Mutations in a minibinder against an Oceanospirillales exonuclease domain-containing protein

The starting design is an 83-residue minibinder that lays its first helix across its target, an exonuclease domain-containing protein from Oceanospirillales. All structures and binding outcomes described here are computed predictions, not laboratory measurements.

Target sequence: MKLICLDLEASGLGPGSYPIEVAWKSTEHECDNFFIDPGSVPGWDFWDDFAEEMHGICRAELHQSGISVTDACDRLNAKLQGQDVISDAWEFDSFWLRRLFEAADRAMMFRLIGLSEVLSPEELIQYRFVCKAQLRRHRAMADVNHILQAIHSVKYSAD

Starting design: MRFRFRFANSSEREETKEFFYAMFLFLLRQLKELLEEGIISKEEYKRLVEKLKEAFEKALDNGDEEEFREEFMEIYYEIIKAQ

At the center of the interface, binder Phe19 sits among target Leu13, Gly14, Pro15, Phe92 and Phe95, and binder Met23 and Phe26 extend this nonpolar patch. Salt bridges flank it: binder Glu15 and Glu18 pair with target Arg99 and Arg98, binder Arg29 with target Glu91, and binder Glu33 and Glu37 with target Arg128. From the third helix, Glu65 and Arg69 reach target Pro15 and Asp48, respectively.

If F19L+R29D+E33Q is made, the binder is predicted to bind far worse than the starting design, which is the initial baseline. No reliable bound pose emerges, so only the old contacts offer clues. Leu19 removes the ring from the central patch, Asp29 would put an acid near target Glu91, and Gln33 cannot form a salt bridge with target Arg128. Their separate effects are unknown.

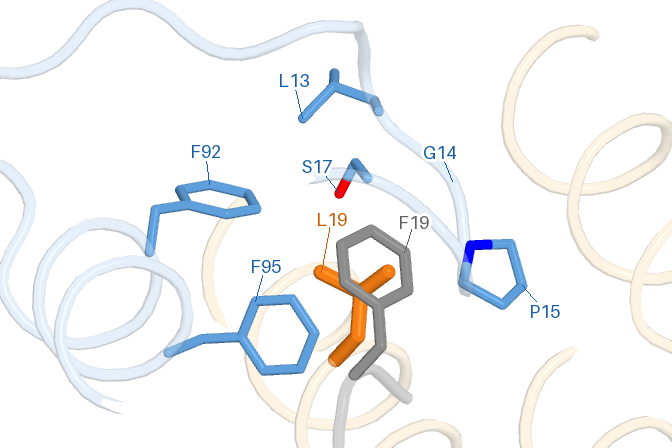
F19L is shown with the old side chain in gray, the new one in orange, and target Leu13, Gly14, Pro15, Ser17, Phe92 and Phe95 in blue. Here and below, any dashes link polar atoms that lie close in one sampled model; a bond that most other predictions lack is treated as absent in the text.

F26N probably leaves predicted binding about as tight as the baseline's. Asn26 keeps the ring's contacts with target Glu91 and Phe92 and adds a hydrogen bond to Glu91, while binder Met23 loses touch with target Leu13. The new polar bond may offset the smaller nonpolar surface. The mutation is not kept.

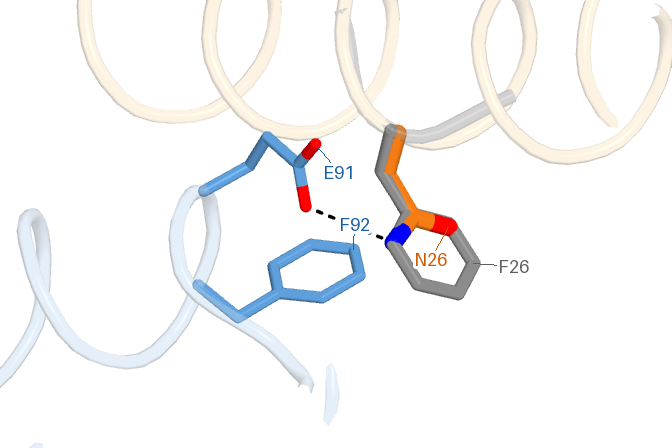
F26N is shown beside target Glu91 and Phe92.

E18A+M23W+F26L yields a binder expected to grip far less firmly than the baseline, and it is dropped. The design cannot be placed reliably on the target. Ala18 gives up the charge that paired with target Arg98, Trp23 may be too bulky for the space by target Leu13 and Phe92, and Leu26 removes a ring from target Glu91 and Phe92. Any of these could contribute.

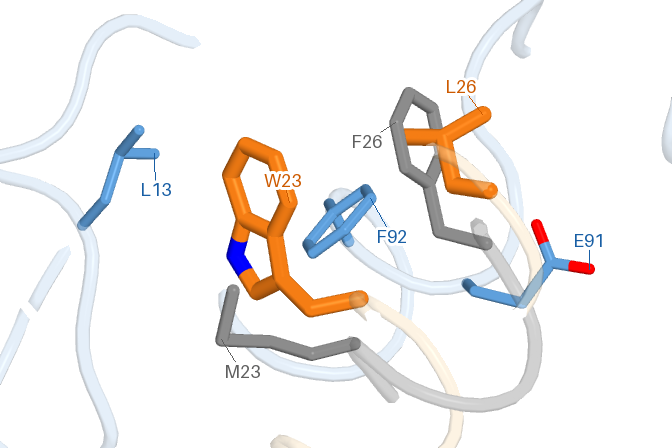
M23W and F26L are shown with target Leu13, Glu91 and Phe92.

With E15L, the binder is predicted to bind better. Position 15, early in the first helix, trades its salt bridge to target Arg99 for packing against both Phe95 and Arg99. Covering the ring and the arginine's aliphatic stem seems to be worth more than the charge pair. Elsewhere, binder Leu25 meets target Glu91 and binder Met23 leaves target Leu13. This design becomes the baseline.

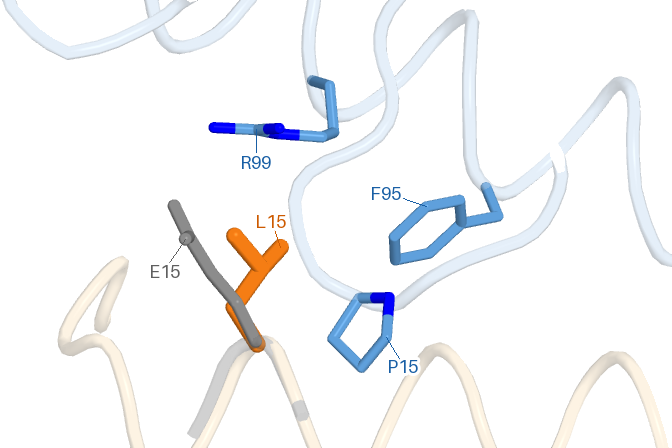
E15L is shown near target Pro15, Phe95 and Arg99.

F20Y+F72L+Q83E likely leaves computed affinity about where it was. Tyr20 rests on target Pro15 as phenylalanine did, position 72 has no lasting target contact in either form, and the terminal Glu83 loses a faint contact with target Lys132. Binder Arg69 also loses a hydrogen bond to the backbone of target Leu13, with no evident net cost. The baseline stands.

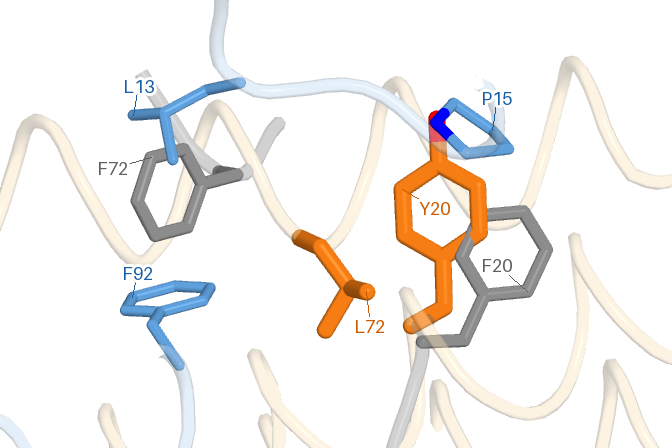
F20Y and F72L are shown with target Leu13, Pro15 and Phe92.

L25R gives a binder whose modelled grip roughly matches the baseline's. Leu25 lay against target Glu91, whereas Arg25 only grazes Trp90 and Glu91 and forms no salt bridge. This suggests a peripheral position, and leucine is retained.

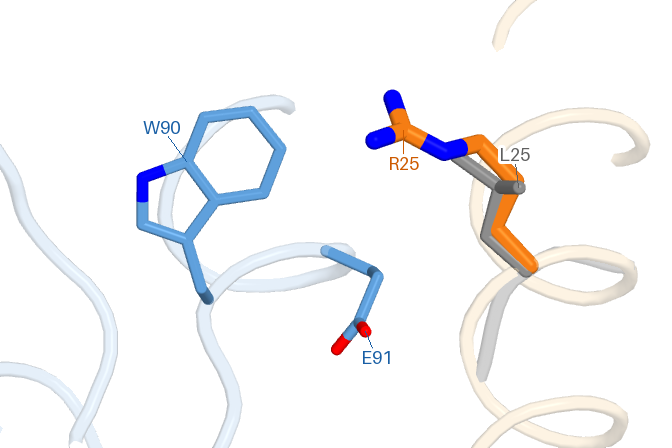
L25R is shown beside target Trp90 and Glu91.

If E33Q+E65N+F72S is introduced, the binder is expected to bind about equally well. Gln33 stays against target Arg128 without the salt bridge, Asn65 lets go of target Pro15, and Ser72 remains out of contact. Binder Ala22 gains a contact with target Glu91. Neither lost interaction appears essential, and the baseline is unchanged.

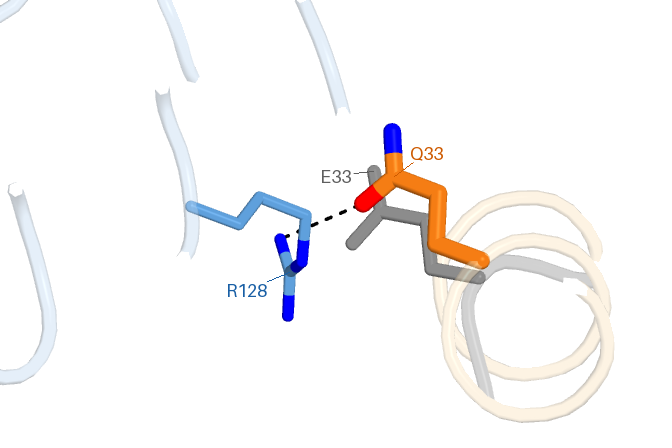
E33Q is shown with target Arg128.

E33D probably leaves the binder holding about as tightly in the prediction. The shorter acid preserves both the packing and the salt bridge with target Arg128, so the site seems tolerant of side-chain length. Binder Gln83 also settles against target Lys132. The mutation is not carried forward.

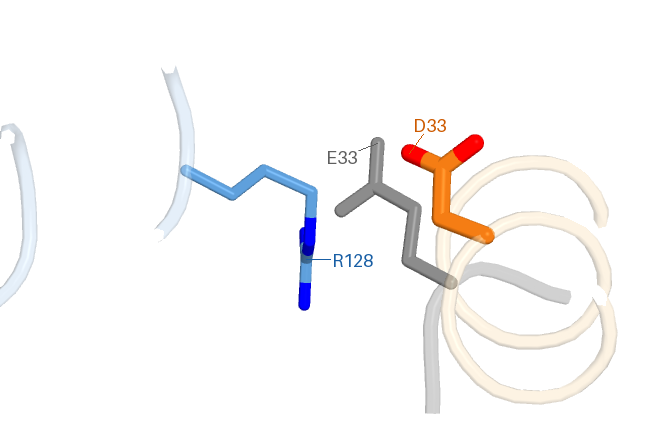
E33D is shown next to target Arg128.

F26A+E65A+Q83E produces a binder predicted to grip less firmly, and it is set aside. Ala26 still meets target Glu91 and Phe92, but Ala65 only skims target Pro15 and Glu83 leaves target Lys132. Binder Leu25 loses target Glu91, and binder Arg29 loses its hydrogen bond to the target Asp88 backbone. Since Q83E and a change at 65 were tolerated in earlier combinations, suspicion falls on Ala26, which offers neither a ring nor a side-chain hydrogen bond.

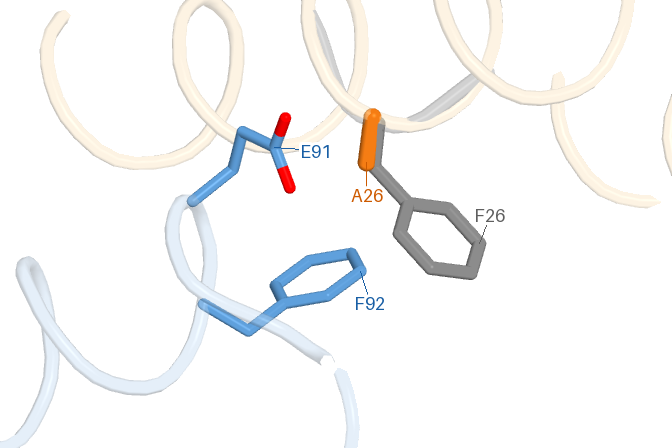
F26A is shown with target Glu91 and Phe92.

If L15R+E33N+D61K is made, predicted binding improves. Arg15 keeps leucine's contacts with target Phe95 and Arg99 and also reaches target Pro15, hydrogen bonding to its backbone. Its long stem may stand in for leucine, despite the like charge of Arg99 nearby. Asn33 replaces the salt bridge to target Arg128 with a hydrogen bond, and binder Ala22 meets target Glu91. Position 61, in the second helix, stays off the interface. No single mutation can be credited, and all three enter the baseline.

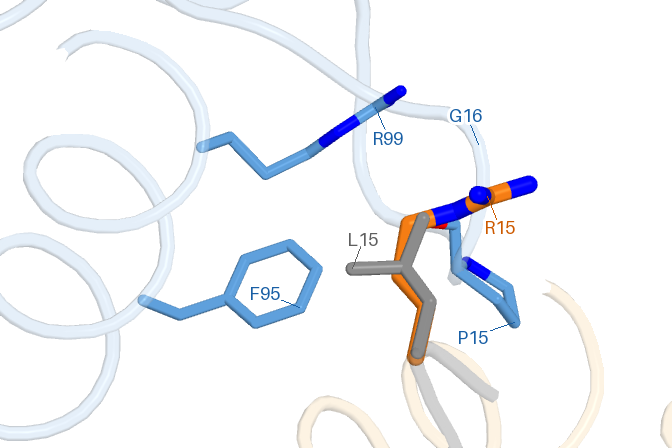
L15R is shown among target Pro15, Gly16, Phe95 and Arg99.

E18D+F26L+I39T likely leaves modelled binding less tight. Asp18 keeps target Phe95 but loses the salt bridge to Arg98. Leu26 still touches target Glu91 and Phe92, though without a ring or a polar group, and Thr39, in a loop, loses a marginal contact with target Lys132. The changes at 18 and 26 are both plausible causes, and the set is discarded.

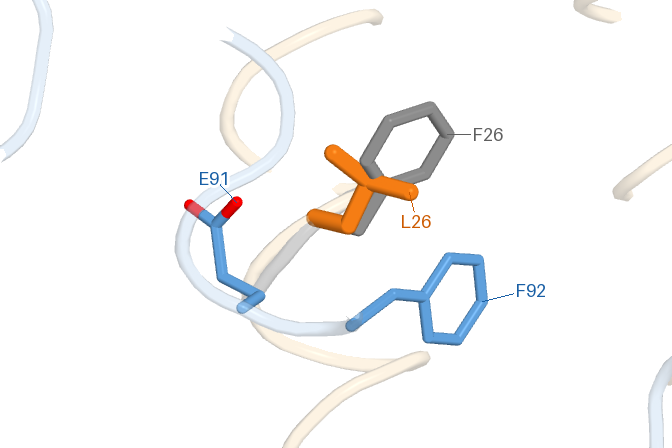
F26L is shown beside target Glu91 and Phe92.

R15L+E18D+R69Y yields a binder expected to grip about as firmly as the baseline. Leu15 contacts target Pro15, Phe95 and Arg99, shedding both the backbone hydrogen bond and the like-charge pairing, effects that may cancel. Asp18 here retains the salt bridge to target Arg98. Tyr69 leans on target Pro15 instead of bonding to the Leu13 backbone. None of these is adopted.

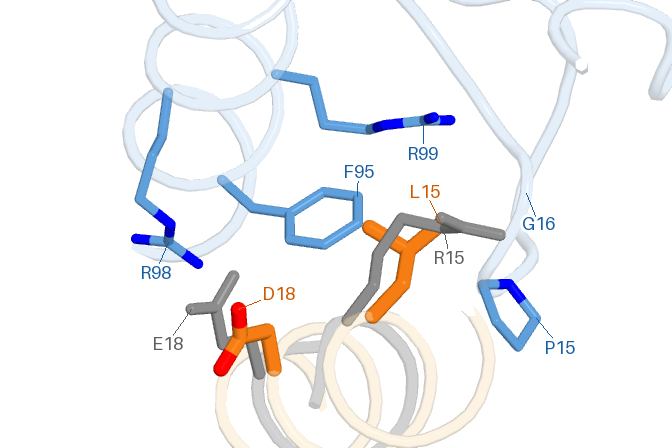
R15L and E18D are shown with target Pro15, Gly16, Phe95, Arg98 and Arg99.

With M23A+F26Y+E37D, the binder is predicted to bind better. Tyr26 keeps target Glu91 and Phe92 and extends to Ala89, while the small Ala23 still reaches target Phe92. Asp37 holds the salt bridge to target Arg128 but gives up packing there and a bridge to Lys132. Tyrosine's wider footprint is a reasonable explanation, although it is not tested alone. The design becomes the baseline.

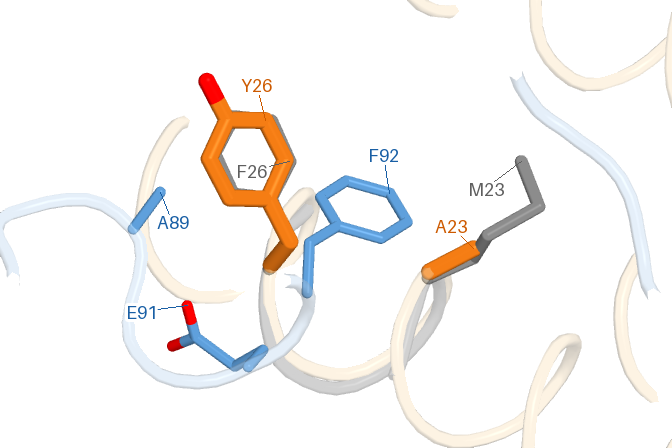
F26Y and M23A are shown near target Ala89, Glu91 and Phe92.

R69Y probably leaves computed binding about as tight as before. In the baseline, Arg69 hydrogen bonds to the target Leu13 backbone, touches Phe46 and pairs with Asp48. Tyr69 keeps the hydrogen bond and lies against Leu13 instead of the other two, while binder Glu65 loses target Pro15. The Asp48 salt bridge thus looks replaceable, but Arg69 stays.

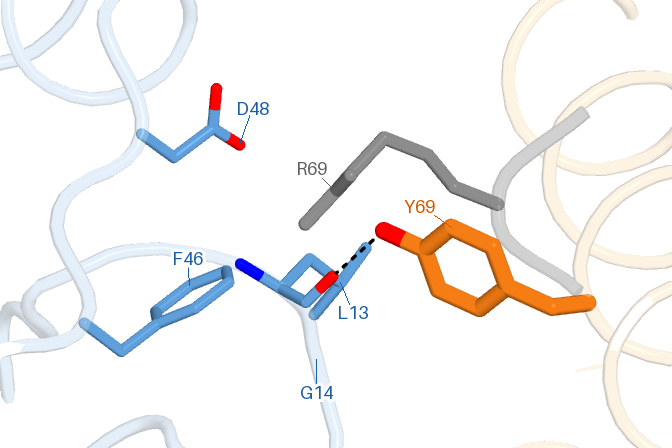
R69Y is shown with target Leu13, Gly14, Phe46 and Asp48.

E18D+A22R+A23I gives a binder with a weaker predicted grip, and it is not kept. Where Ala22 simply touched target Glu91, Arg22 also reaches Phe95 and hydrogen bonds to Ser94 and the Glu91 backbone. Ile23 adds target Leu13 to the Phe92 contact. However, Arg22 brings positive charge close to target Arg98, while Asp18 loses its salt bridge and only brushes target Phe95 and Arg98. The poorer charge balance may outweigh the added contacts.

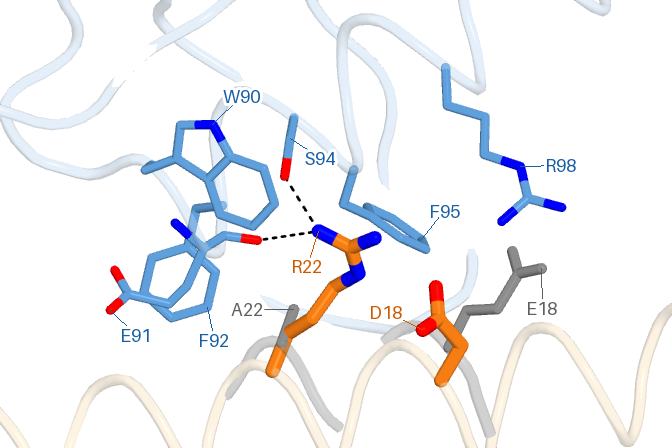
A22R and E18D are shown with target Trp90, Glu91, Phe92, Ser94, Phe95 and Arg98.

If E18D is made alone, the binder is expected to bind about equally well. Like glutamate, Asp18 contacts target Phe95 and pairs with Arg98. The preceding loss therefore seems to require A22R, A23I or both, perhaps acting together with the shorter acid. Glu18 remains in the baseline.

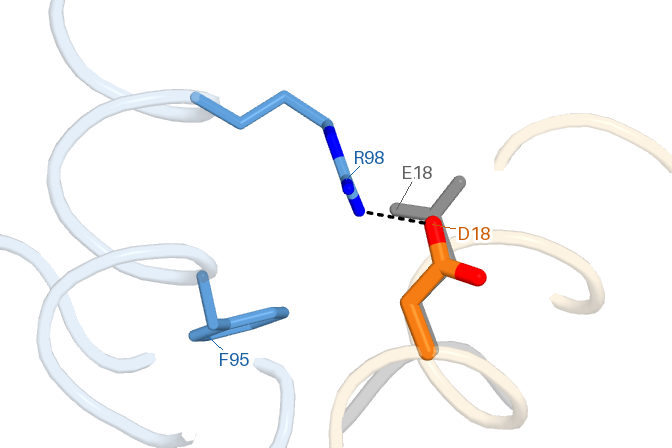
E18D is shown beside target Phe95 and Arg98.

M1N+L25N+I39L probably leaves the binder holding more tightly in the prediction. Met1 had no lasting contact, whereas Asn1 lies against target Met109. Binder Phe3 now meets target Gly82, and binder Arg2 hydrogen bonds to that glycine's backbone, despite approaching target Arg111. Positions 25 and 39 still only graze target Glu91 and Lys132, and binder Phe20 leaves target Pro15. Closer engagement of the N-terminal segment may explain the gain, but the contacts do not reveal which mutation causes it. All three are kept.

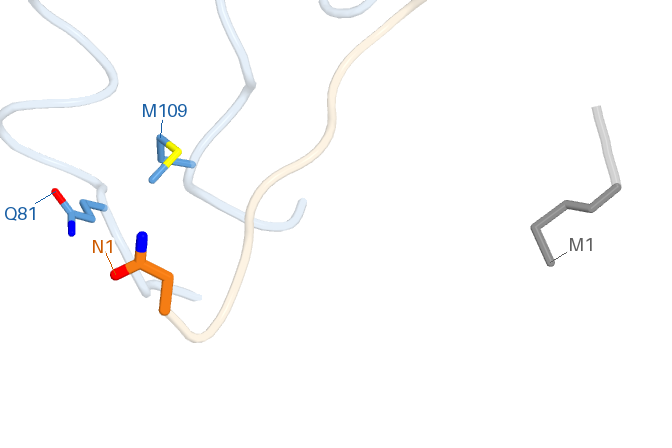
M1N is shown with target Gln81 and Met109, with the old binder superimposed on the new pose.

This design is the best overall and is predicted to bind far better than the starting design, with a confidently modelled interface. It carries M1N+E15R+M23A+L25N+F26Y+E33N+E37D+I39L+D61K.

Final design: NRFRFRFANSSERERTKEFFYAAFNYLLRQLKNLLEDGLISKEEYKRLVEKLKEAFEKALKNGDEEEFREEFMEIYYEIIKAQ

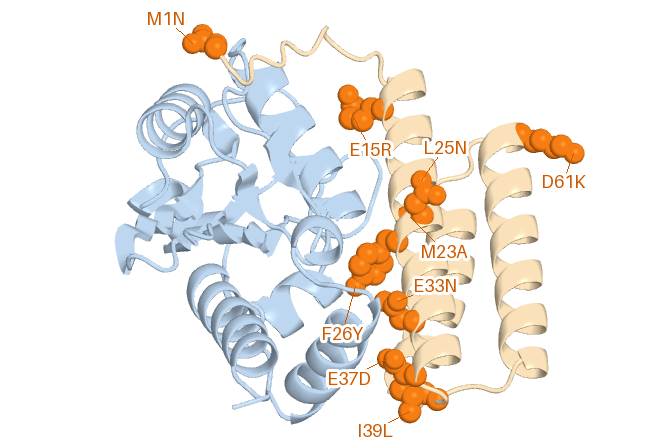
The final complex is shown with the target in pale blue, the binder in pale orange, and side chains that differ from the start as orange spheres.

The predictions favor a helix that covers the target's nonpolar patch of Leu13, Pro15, Phe92 and Phe95, with binder Phe19 at its center. At binder position 15, leucine outperforms glutamate and arginine also serves, apparently because both lie along target Phe95 and Arg99. Position 26 seems to need an aromatic ring or a hydrogen-bonding partner for target Glu91, and the best design has tyrosine there, with alanines at 22 and 23. Around this core, the favored designs keep an acid at 18 for target Arg98, arginine at 29 for target Asp88 and Glu91, and acids or amides at 33 with an acid at 37 for target Arg128. The binder's N-terminal segment extends the interface, with Phe3, Phe5 and Phe7 spread over a surface that includes target Gly82, Phe101, Met108 and Phe110. Binder positions 25, 69 and 72 tolerate the substitutions tried.

The predictions disfavor combinations that shrink Phe19 and reverse the charge at 29, put alanine or leucine at 26, or introduce arginine at 22 or tryptophan or isoleucine at 23. Each of these cautions comes from designs with several mutations, so the part played by any one residue remains an inference.